The target is a bacterial NADH:ubiquinone oxidoreductase intermediate-associated protein 30 domain-containing protein.

Target sequence: MLTVIDALEAPHPLAGNGAVWRVVTDGVMGGISRAVLARETVAGRPALRLRGEVRLENDGGFVQMALDLAPDGGPVDAAGFAGLELDVLGNGEGYGLHLRTTDIARPWQSYRQGFAAPPAWTTVRLPFAGFVPHRTDVPLDTRRLRRVGLVAIGRAFAADLSLGRLAFYGPA

Starting minibinder: MTREELLEMFKRIRDGFIEQIKRNQNAIFEKDGLYLLLEGDLLGEDPFEGGTVDVYINEELIATYDIEDFIALVQRIVEELE

Predicted starting complex, target first:
């Protein structure tokens, strides 16, 4: 069972679920990290492409493309699925998928799982069971998903990550 | 933190947030218990209208400002420190 969240058919910044893609950085102190998010054809395929520079100055350094899983910001019940599936093309670097739920109210809290993005279109599956809490003791409740982020973080590097499709996969 | 260090920090906040607003991008600043979250209005025509900055001190939300009010506040702080 597969439920598509975004197949990149709507004009940027709109996603197929009616929500909007956003860029987030934490390099505001001195403007160190920079990011661009754009719809592009990448290796023959329509994509949403995140490019940027991750810098670590001032205890920061990430660039992210983020999407609410519903346009009203309400929870999405994904308990019938096993996880998230991504079609990605990157620059050979590792990236993270960050989830948020309506149970975690603070913007620094999330559930995180890493993935590699090779320089060829690759389908990656991220099971819900593999997400690790960050700055929260609240368990991940897959009935209450709110937001997803694709994140370049943790070291200084050039981020270049293209997304061709985002979906829930299953059953659980 | 010295007065000079505070002045430099608030100048960086002002200039960095203005840059992110012009680029229509969200932003986070976090240092010494201060956490600022800029969320823009991506579908609006004026990036300086319709967005907010949330201010957290020691993990507690203390205020939410409209973009223009936040920039004016930071500019006043910079002027008082100069």
């Amino acid at each position: 069972m597969l439920t598509v969240i975004d197949a990149l058919e709507a004009p940027h910044p709109l996603a197929g679920n009616g929500a909007v893609w956003r860029v987030v950085t934490d390099g505001v102190m001195g403007g160190i990290s920079r990011a661009v998010l754009a719809r592009e054809t990448v290796a023959g395929r329509p994509a949403l492409r995140l490019r940027g520079e991750v810098r670590l100055e001032n205890d920061g350094g990430f660039v992210q493309m983020a999407l609410d899983l519903a346009p009203d910001g309400g929870p999405v019940d994904a308990a019938g699925f096993a996880g998230l599936e991504l079609d990605v093309l990157g620059n050979g670097e590792g990236y993270g998928l960050h989830l948020r739920t309506t149970d975690i109210a603070r913007p620094w809290q999330s559930y995180r799982q890493g993935f590699a993005a090779p320089p060829a279109w690759t389908t990656v599956r991220l099971p819900f069971a593999g997400f690790v809490p960050h700055r929260t003791d609240v368990p991940l409740d897959t009935r209450r998903l709110r937001r997803v982020g694709l994140v370049a973080i943790g070291r200084a590097f050039a981020a270049d990550l293209s997304l061709g499709r985002l979906a829930f996969y299953g059953p659980a | 933190m010295t007065r000079e260090e505070l002045l430099e920090m608030f100048k960086r906040i002002r200039d960095g947030f203005i840059e992110q607003i012009k680029r229509n991008q969200n932003a986070i600043f976090e240092k010494d218990g201060l956490y600022l979250l800029l969320e823009g209005d991506l579908l609006g025509e004026d990036p300086f209208e319709g967005g907010t900055v949330d201010v957290y001190i020691n993990e507690e939300l203390i205020a939410t400002y409209d973009i223009e009010d936040f920039i004016a506040l930071v500019q006043r702080i910079v002027e008082e420190l100069e």

Every structure here is computed, and every effect reflects how a modelled interface is rated rather than any measurement.

## Variant 1

Problem. In the starting binder, the first parent, Glu30 and Glu59 both form salt bridges with target Arg135. Glu59 also touches target Trp108 and hydrogen-bonds through backbone to Arg106, while Glu19 makes no lasting contact. What do p.Glu19Arg, p.Glu30Lys and p.Glu59Arg do together?

Solution. They are expected to reduce affinity sharply, and no reliable binding arrangement emerges. Two positive charges facing target Arg135 probably turn attraction into repulsion, though no single change can be blamed.

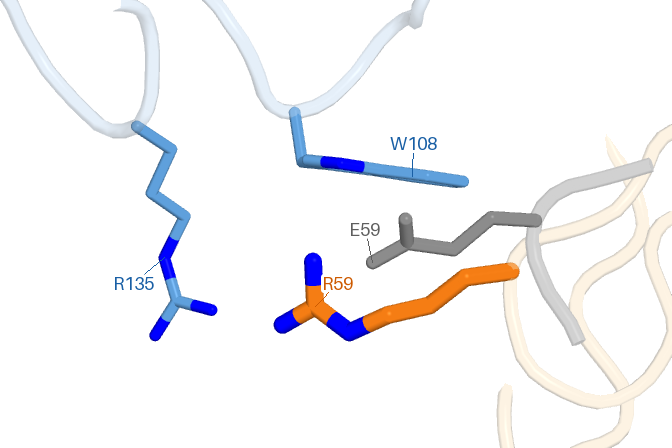
The p.Glu59Arg change near target Trp108 and Arg135, with the old side chain gray, the new one orange and target residues blue. Dashes in these pictures mark polar contacts in a single prediction; the text counts only contacts that most of the models share.

## Variant 2

Problem. Ala27, in the binder's first strand, rests against target Val28. What follows from p.Ala27Val?

Solution. The modelled interface deteriorates badly, leaving the binder's placement uncertain. A branched side chain may be hard to fit among this parent's neighbouring residues.

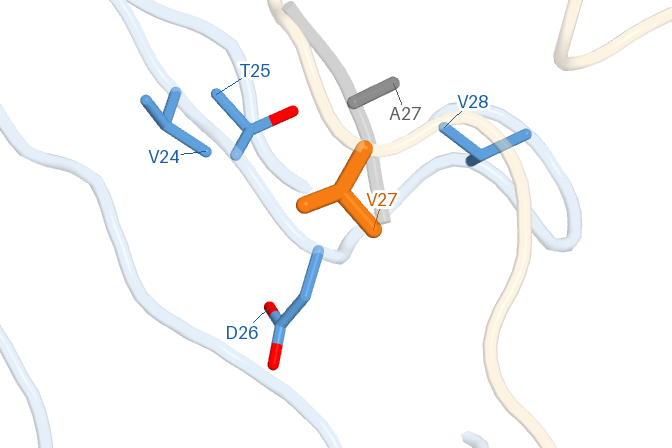
The p.Ala27Val change, laid onto the parent's pose, with target Val24, Thr25, Asp26 and Val28.

## Variant 3

Problem. Phe29, on the same binder strand, lies against target Met29. How does p.Phe29Ile fare?

Solution. Predicted affinity is essentially unchanged, and the parent stays. Ile29 touches target Val28 instead, and binder Leu43 loses contact with target Val20. One hydrophobic contact seems to stand in for another.

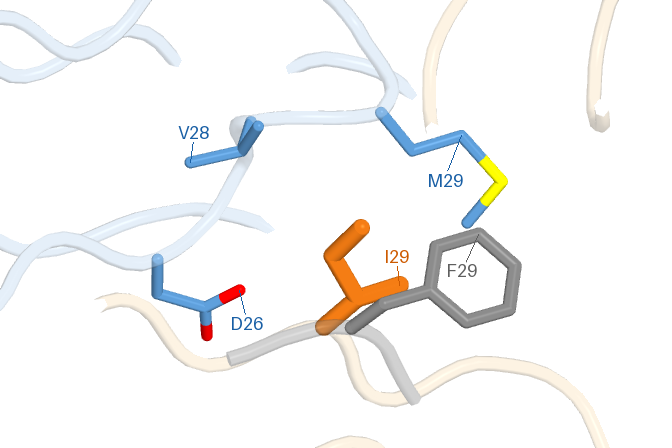
The p.Phe29Ile change with target Asp26, Val28 and Met29.

## Variant 4

Problem. Gln25, in the loop before that strand, touches target Val23 and hydrogen-bonds to the backbone of target Ala35. What is the effect of p.Gln25Asp?

Solution. It is expected to reduce affinity. Asp25 keeps the Val23 contact but loses the hydrogen bond, probably because aspartate is shorter and lacks a side-chain donor. Elsewhere, binder Leu42 gains target Val20, and binder Arg12 loses target Met29.

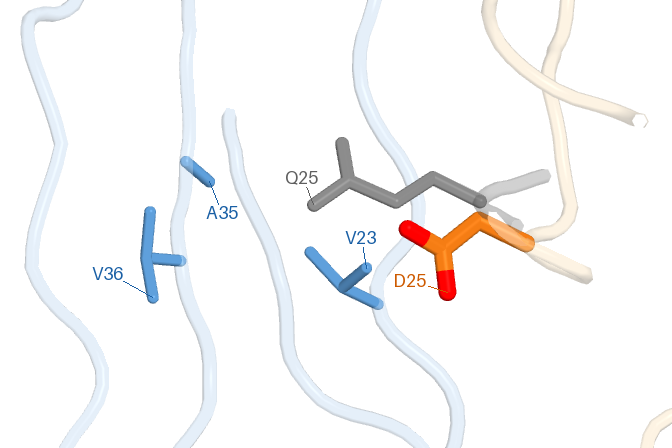
The p.Gln25Asp change with target Val23, Ala35 and Val36.

## Variant 5

Problem. Binder Ala27 touches target Val28, and binder Leu42, in a loop, touches target Arg22. Binder Ile28 contacts target Val24, Asp26 and Phe62 and pairs its backbone with Thr25. What happens with p.Ala27Val, p.Ile28Val and p.Leu42Val combined?

Solution. The modelled interface improves, making this the new parent. Binder Val27 only grazes target Thr25 and Val28. Binder Val28 retains the Thr25 pairing and Phe62 contact, and Val42 reaches target Pro13 as well as Arg22.

Since p.Ala27Val alone does so poorly, its effect depends on its companions. Trimming position 28 may let the strand settle differently, but the contributions cannot be separated.

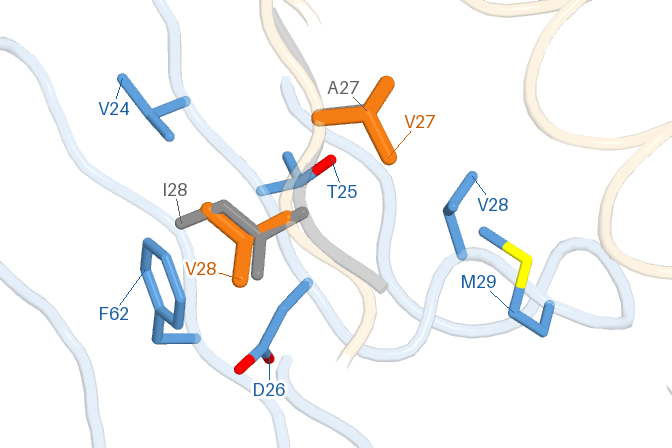
The p.Ile28Val and p.Ala27Val changes with target Val24, Thr25, Asp26, Val28, Met29 and Phe62.

## Variant 6

Problem. Tyr35, in the binder's second strand, sits against target Pro107 and Trp108. What does p.Tyr35Trp do?

Solution. A large loss of affinity is predicted, with no dependable model of the complex. Aromatic rings generally stack well against proline and tryptophan, but the larger indole may not fit where tyrosine does.

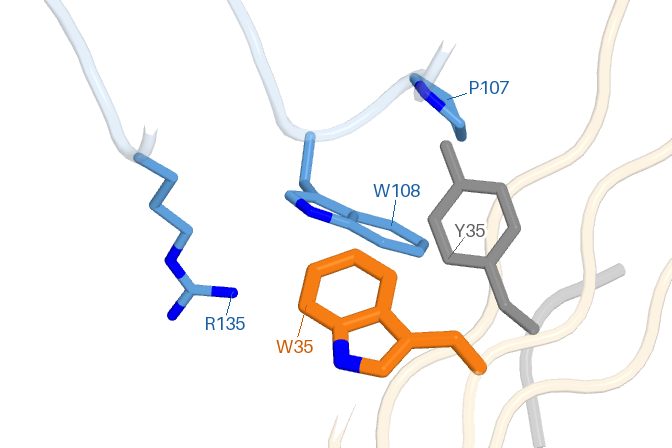
The p.Tyr35Trp change with target Pro107, Trp108 and Arg135.

## Variant 7

Problem. In the current parent, binder Gln25 still touches target Val23 and bonds to the Ala35 backbone. How does p.Gln25Asp behave in this background?

Solution. This time the modelled interface deteriorates severely, and the binder has no well-defined position. Both results suggest that glutamine's reach and hydrogen bond matter here.

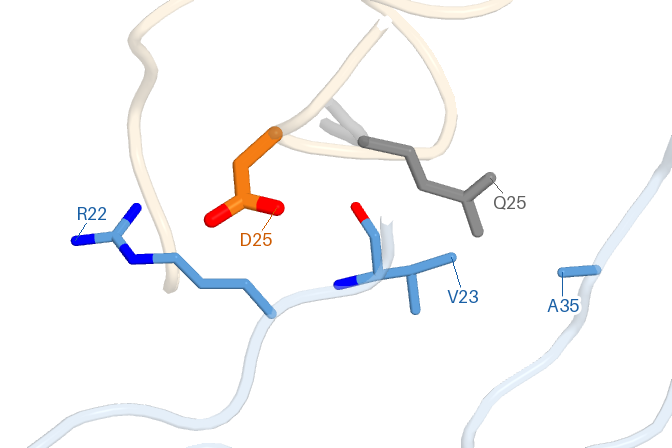
The p.Gln25Asp change, laid onto the parent's pose, with target Arg22, Val23 and Ala35.

## Variant 8

Problem. Binder Tyr35 covers target Pro107 and Trp108. What comes of p.Tyr35Val?

Solution. Expected affinity falls steeply, and the docking is unresolved. Valine probably cannot cover the two rings. With tryptophan also faring badly, the site appears to want tyrosine's particular size and shape, or perhaps its hydroxyl.

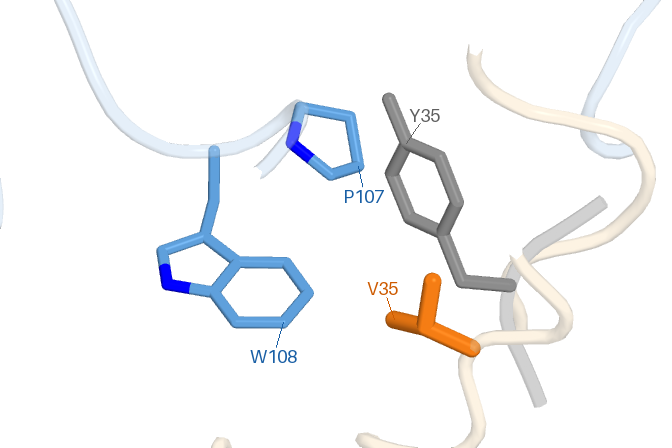
The p.Tyr35Val change with target Pro107 and Trp108.

## Variant 9

Problem. Binder Val27 brushes target Thr25 and Val28, binder Phe29 meets target Met29, and binder Tyr35 meets target Pro107 and Trp108. What is the joint effect of p.Val27Leu, p.Phe29Trp and p.Tyr35Ile?

Solution. The modelled interface deteriorates greatly, yielding no trustworthy arrangement. Losing Tyr35 could suffice, judging by variants 6 and 8, so little can be concluded about the added bulk at 27 and 29.

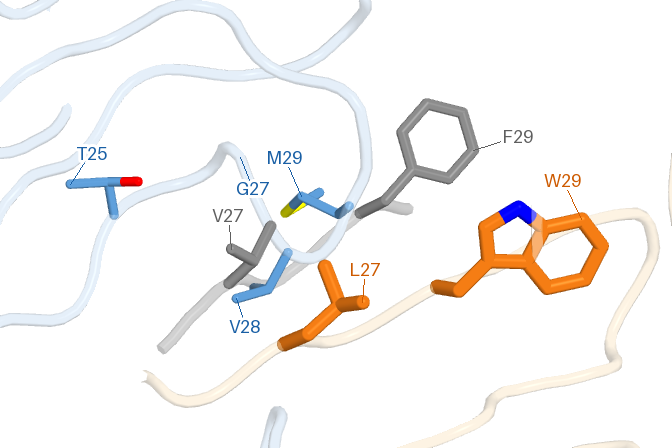
The p.Val27Leu and p.Phe29Trp changes with target Thr25, Gly27, Val28 and Met29.

## Variant 10

Problem. Gly16, in the binder's first helix, makes faint contact with target Val28. How does p.Gly16Gln turn out?

Solution. It is expected to reduce affinity greatly, and the binder cannot be placed with confidence. Glycine may leave room for the target to approach the helix, room that glutamine would fill.

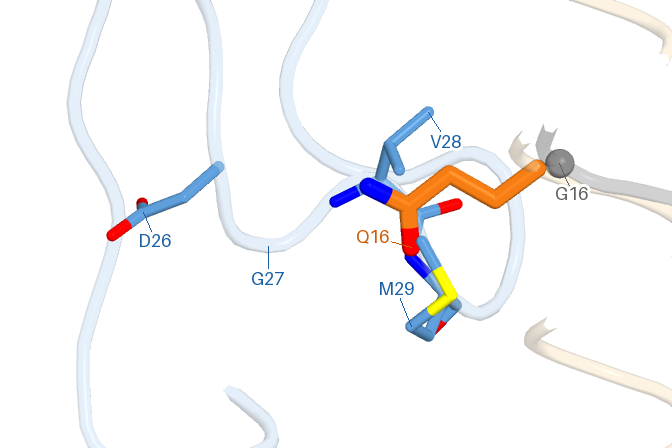
The p.Gly16Gln change, laid onto the parent's pose, with target Asp26, Gly27, Val28 and Met29.

## Variant 11

Problem. Binder loop residue Glu59 lies against target Trp108 and forms a salt bridge with target Arg135. What results from p.Glu59Gln?

Solution. Predicted affinity drops heavily, with no settled binding mode. Glutamine keeps nearly the same shape but has no charge, which points to the salt bridge as this position's main contribution.

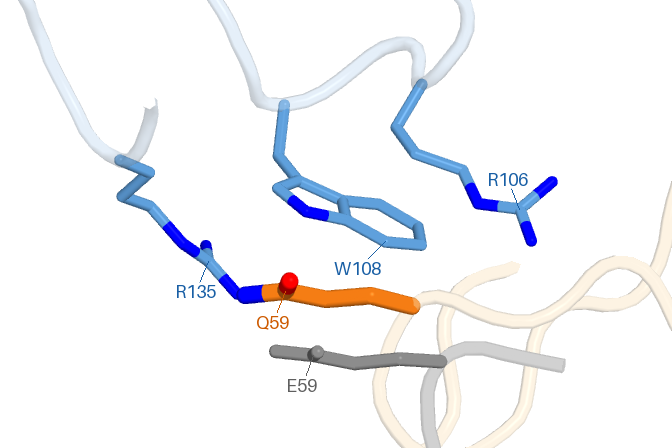
The p.Glu59Gln change, laid onto the parent's pose, with target Arg106, Trp108 and Arg135.

## Variant 12

Problem. Binder loop residue Gly40 makes a backbone hydrogen bond to target Arg22. What does p.Gly40Ser bring?

Solution. The change is expected to enhance affinity and is carried forward. Ser40 keeps the bond, while binder Glu39 loses its salt bridge with target Arg147. These contacts do not explain the gain, though serine may make the loop less flexible.

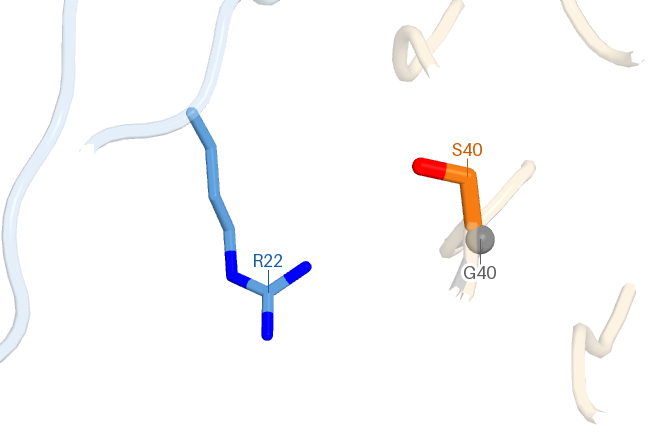
The p.Gly40Ser change with target Arg22.

## Variant 13

Problem. Asn26, in the binder's first strand, pairs its backbone with target Val23 and Thr25 and touches Val24. What follows from p.Asn26His?

Solution. The modelled interface deteriorates drastically, and no credible placement remains. Where two backbones run this close, a rigid ring may obstruct their pairing.

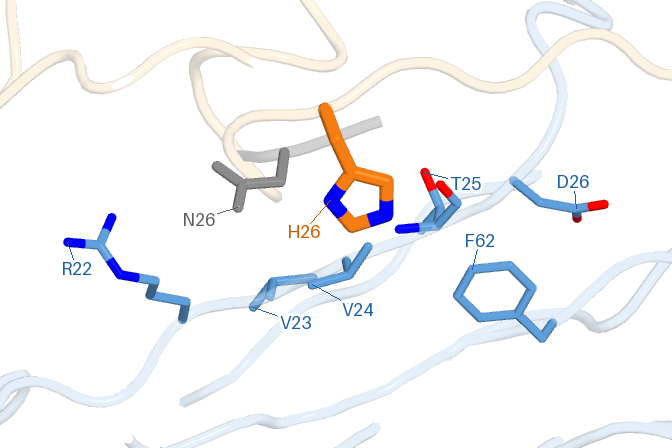
The p.Asn26His change, laid onto the parent's pose, with target Arg22 to Asp26 and Phe62.

## Variant 14

Problem. Binder Phe17, in the first helix, touches target Val28, and binder Tyr35 touches target Pro107 and Trp108. Binder Glu59 engages target Arg106, Trp108 and Arg135. How do p.Phe17Ile, p.Tyr35Arg and p.Glu59Met fare together?

Solution. Affinity is expected to be far lower, and the complex is poorly defined. Both the tyrosine and the negative charge that earlier variants suggest are important are gone, so the effect of Ile17 remains unknown.

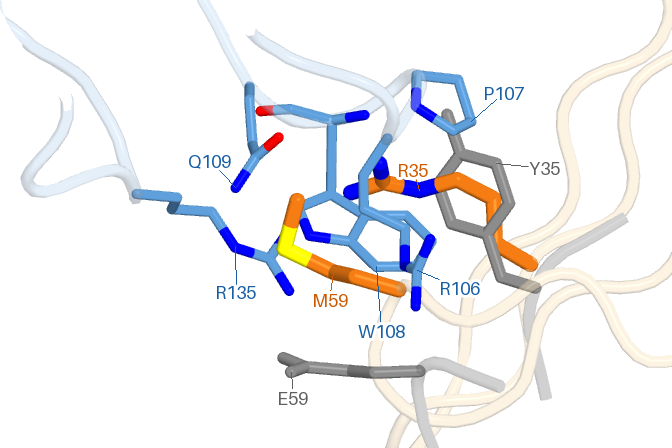
The p.Glu59Met and p.Tyr35Arg changes with target Arg106, Pro107, Trp108, Gln109 and Arg135.

## Variant 15

Problem. Binder Asn26 lies along target Val23, Val24 and Thr25. What is the effect of p.Asn26Ser?

Solution. The modelled interface improves, and this variant becomes the parent. Ser26 preserves the backbone pairing and the Val24 contact, while binder Glu39 gains salt bridges with target Arg22 and Arg147. Taken with the histidine result, this suggests that a small side chain lets the strands sit together more comfortably.

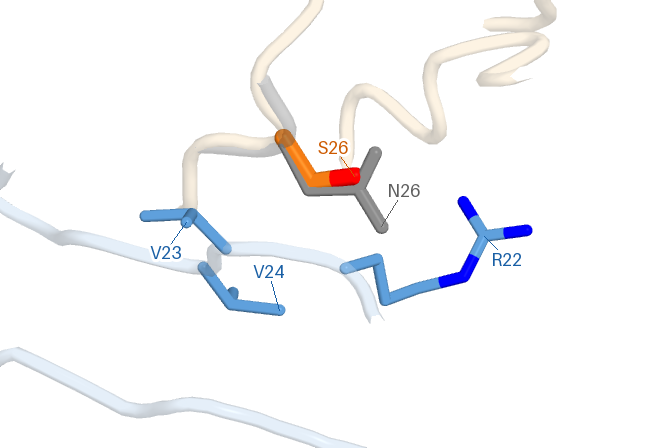
The p.Asn26Ser change with target Arg22, Val23 and Val24.

## Variant 16

Problem. Binder Phe29 now contacts both Val28 and Met29 of the target. What happens with p.Phe29Leu?

Solution. A large reduction in affinity is predicted. Leu29 touches only target Val28, and binder Gln20 loses its hydrogen bond to target Thr25. Losing Met29 is not a full explanation, because isoleucine loses it harmlessly in variant 3. The different parent may matter, or isoleucine's stronger preference for strands.

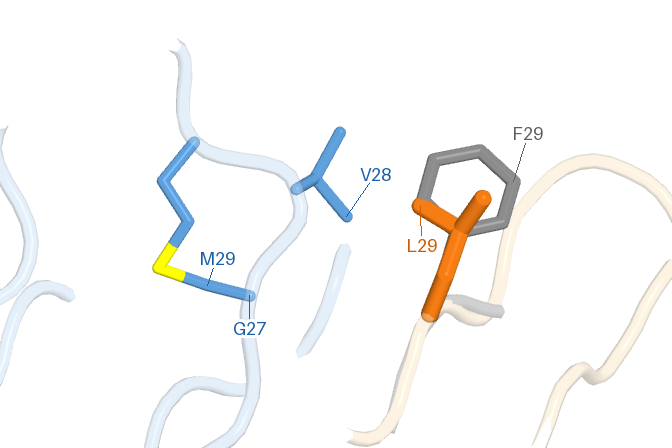
The p.Phe29Leu change with target Gly27, Val28 and Met29.

## Variant 17

Problem. Glu30, in the binder's first strand, forms a salt bridge with target Arg135. What does p.Glu30Pro do?

Solution. The modelled interface deteriorates sharply, leaving the binding mode in doubt. Proline removes the charge and also the backbone NH, so a lost salt bridge, a distorted strand or both could be responsible.

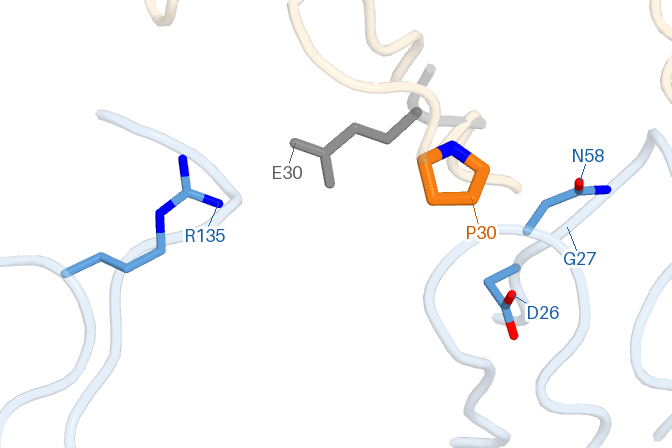
The p.Glu30Pro change, laid onto the parent's pose, with target Asp26, Gly27, Asn58 and Arg135.

## Variant 18

Problem. Asn24, in the loop before the binder's first strand, has no persistent contact with the target. How does p.Asn24Arg fare?

Solution. It is expected to enhance affinity and is kept. Arg24 makes no lasting contact either, so the contacts leave the gain unexplained. An indirect effect on the loop is possible.

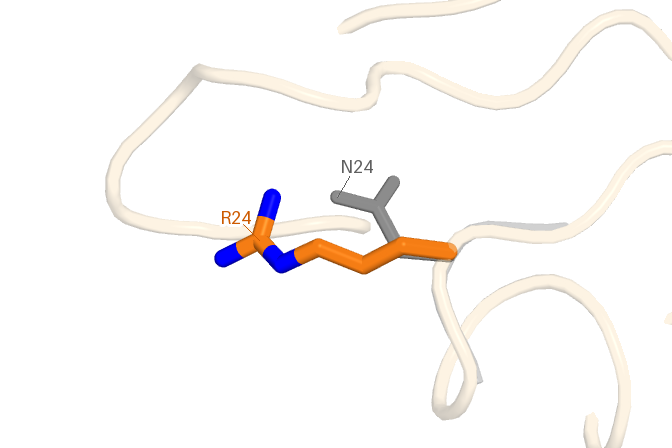
The p.Asn24Arg change, with no target residue close enough to be drawn.

## What the target wants

Variant 18 is the best design overall, with a confidently modelled interface far better than that of the start. It carries p.Asn24Arg, p.Asn26Ser, p.Ala27Val, p.Ile28Val, p.Gly40Ser and p.Leu42Val.

Final sequence: MTREELLEMFKRIRDGFIEQIKRRQSVVFEKDGLYLLLESDVLGEDPFEGGTVDVYINEELIATYDIEDFIALVQRIVEELE

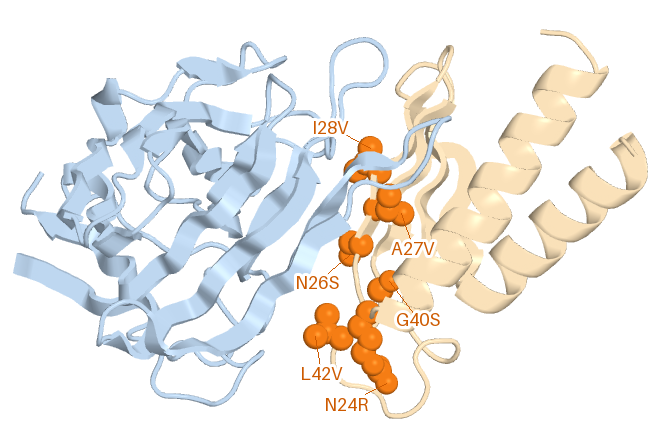
The whole final complex, with the target pale blue, the binder pale orange and side chains that differ from the start as orange spheres.

The predictions favor a binder strand whose backbone pairs with target Val23, Thr25 and Gly27. It does best with a small residue, serine, at 26, and with valines at 27 and 28, which are supported only as a set with Val42. Binder Gln25 supplies a hydrogen bond to target Ala35, and Phe29 supplies hydrophobic cover for target Met29. In the nearby binder loop, Ser40 and Val42 meet target Arg22, beside the salt bridge from Glu39 to target Arg147.

At target Pro107 and Trp108, the predictions favor tyrosine at binder position 35, accompanied by Leu37 and Tyr56. Target Arg135 calls for a negative charge at 59. Glu30 is also worth keeping, although its salt bridge is not seen in the final model.

The models argue against bulk at binder positions 16 and 26, aspartate at 25, leucine at 29, proline at 30, replacing Tyr35, and neutral or positive side chains in place of Glu59.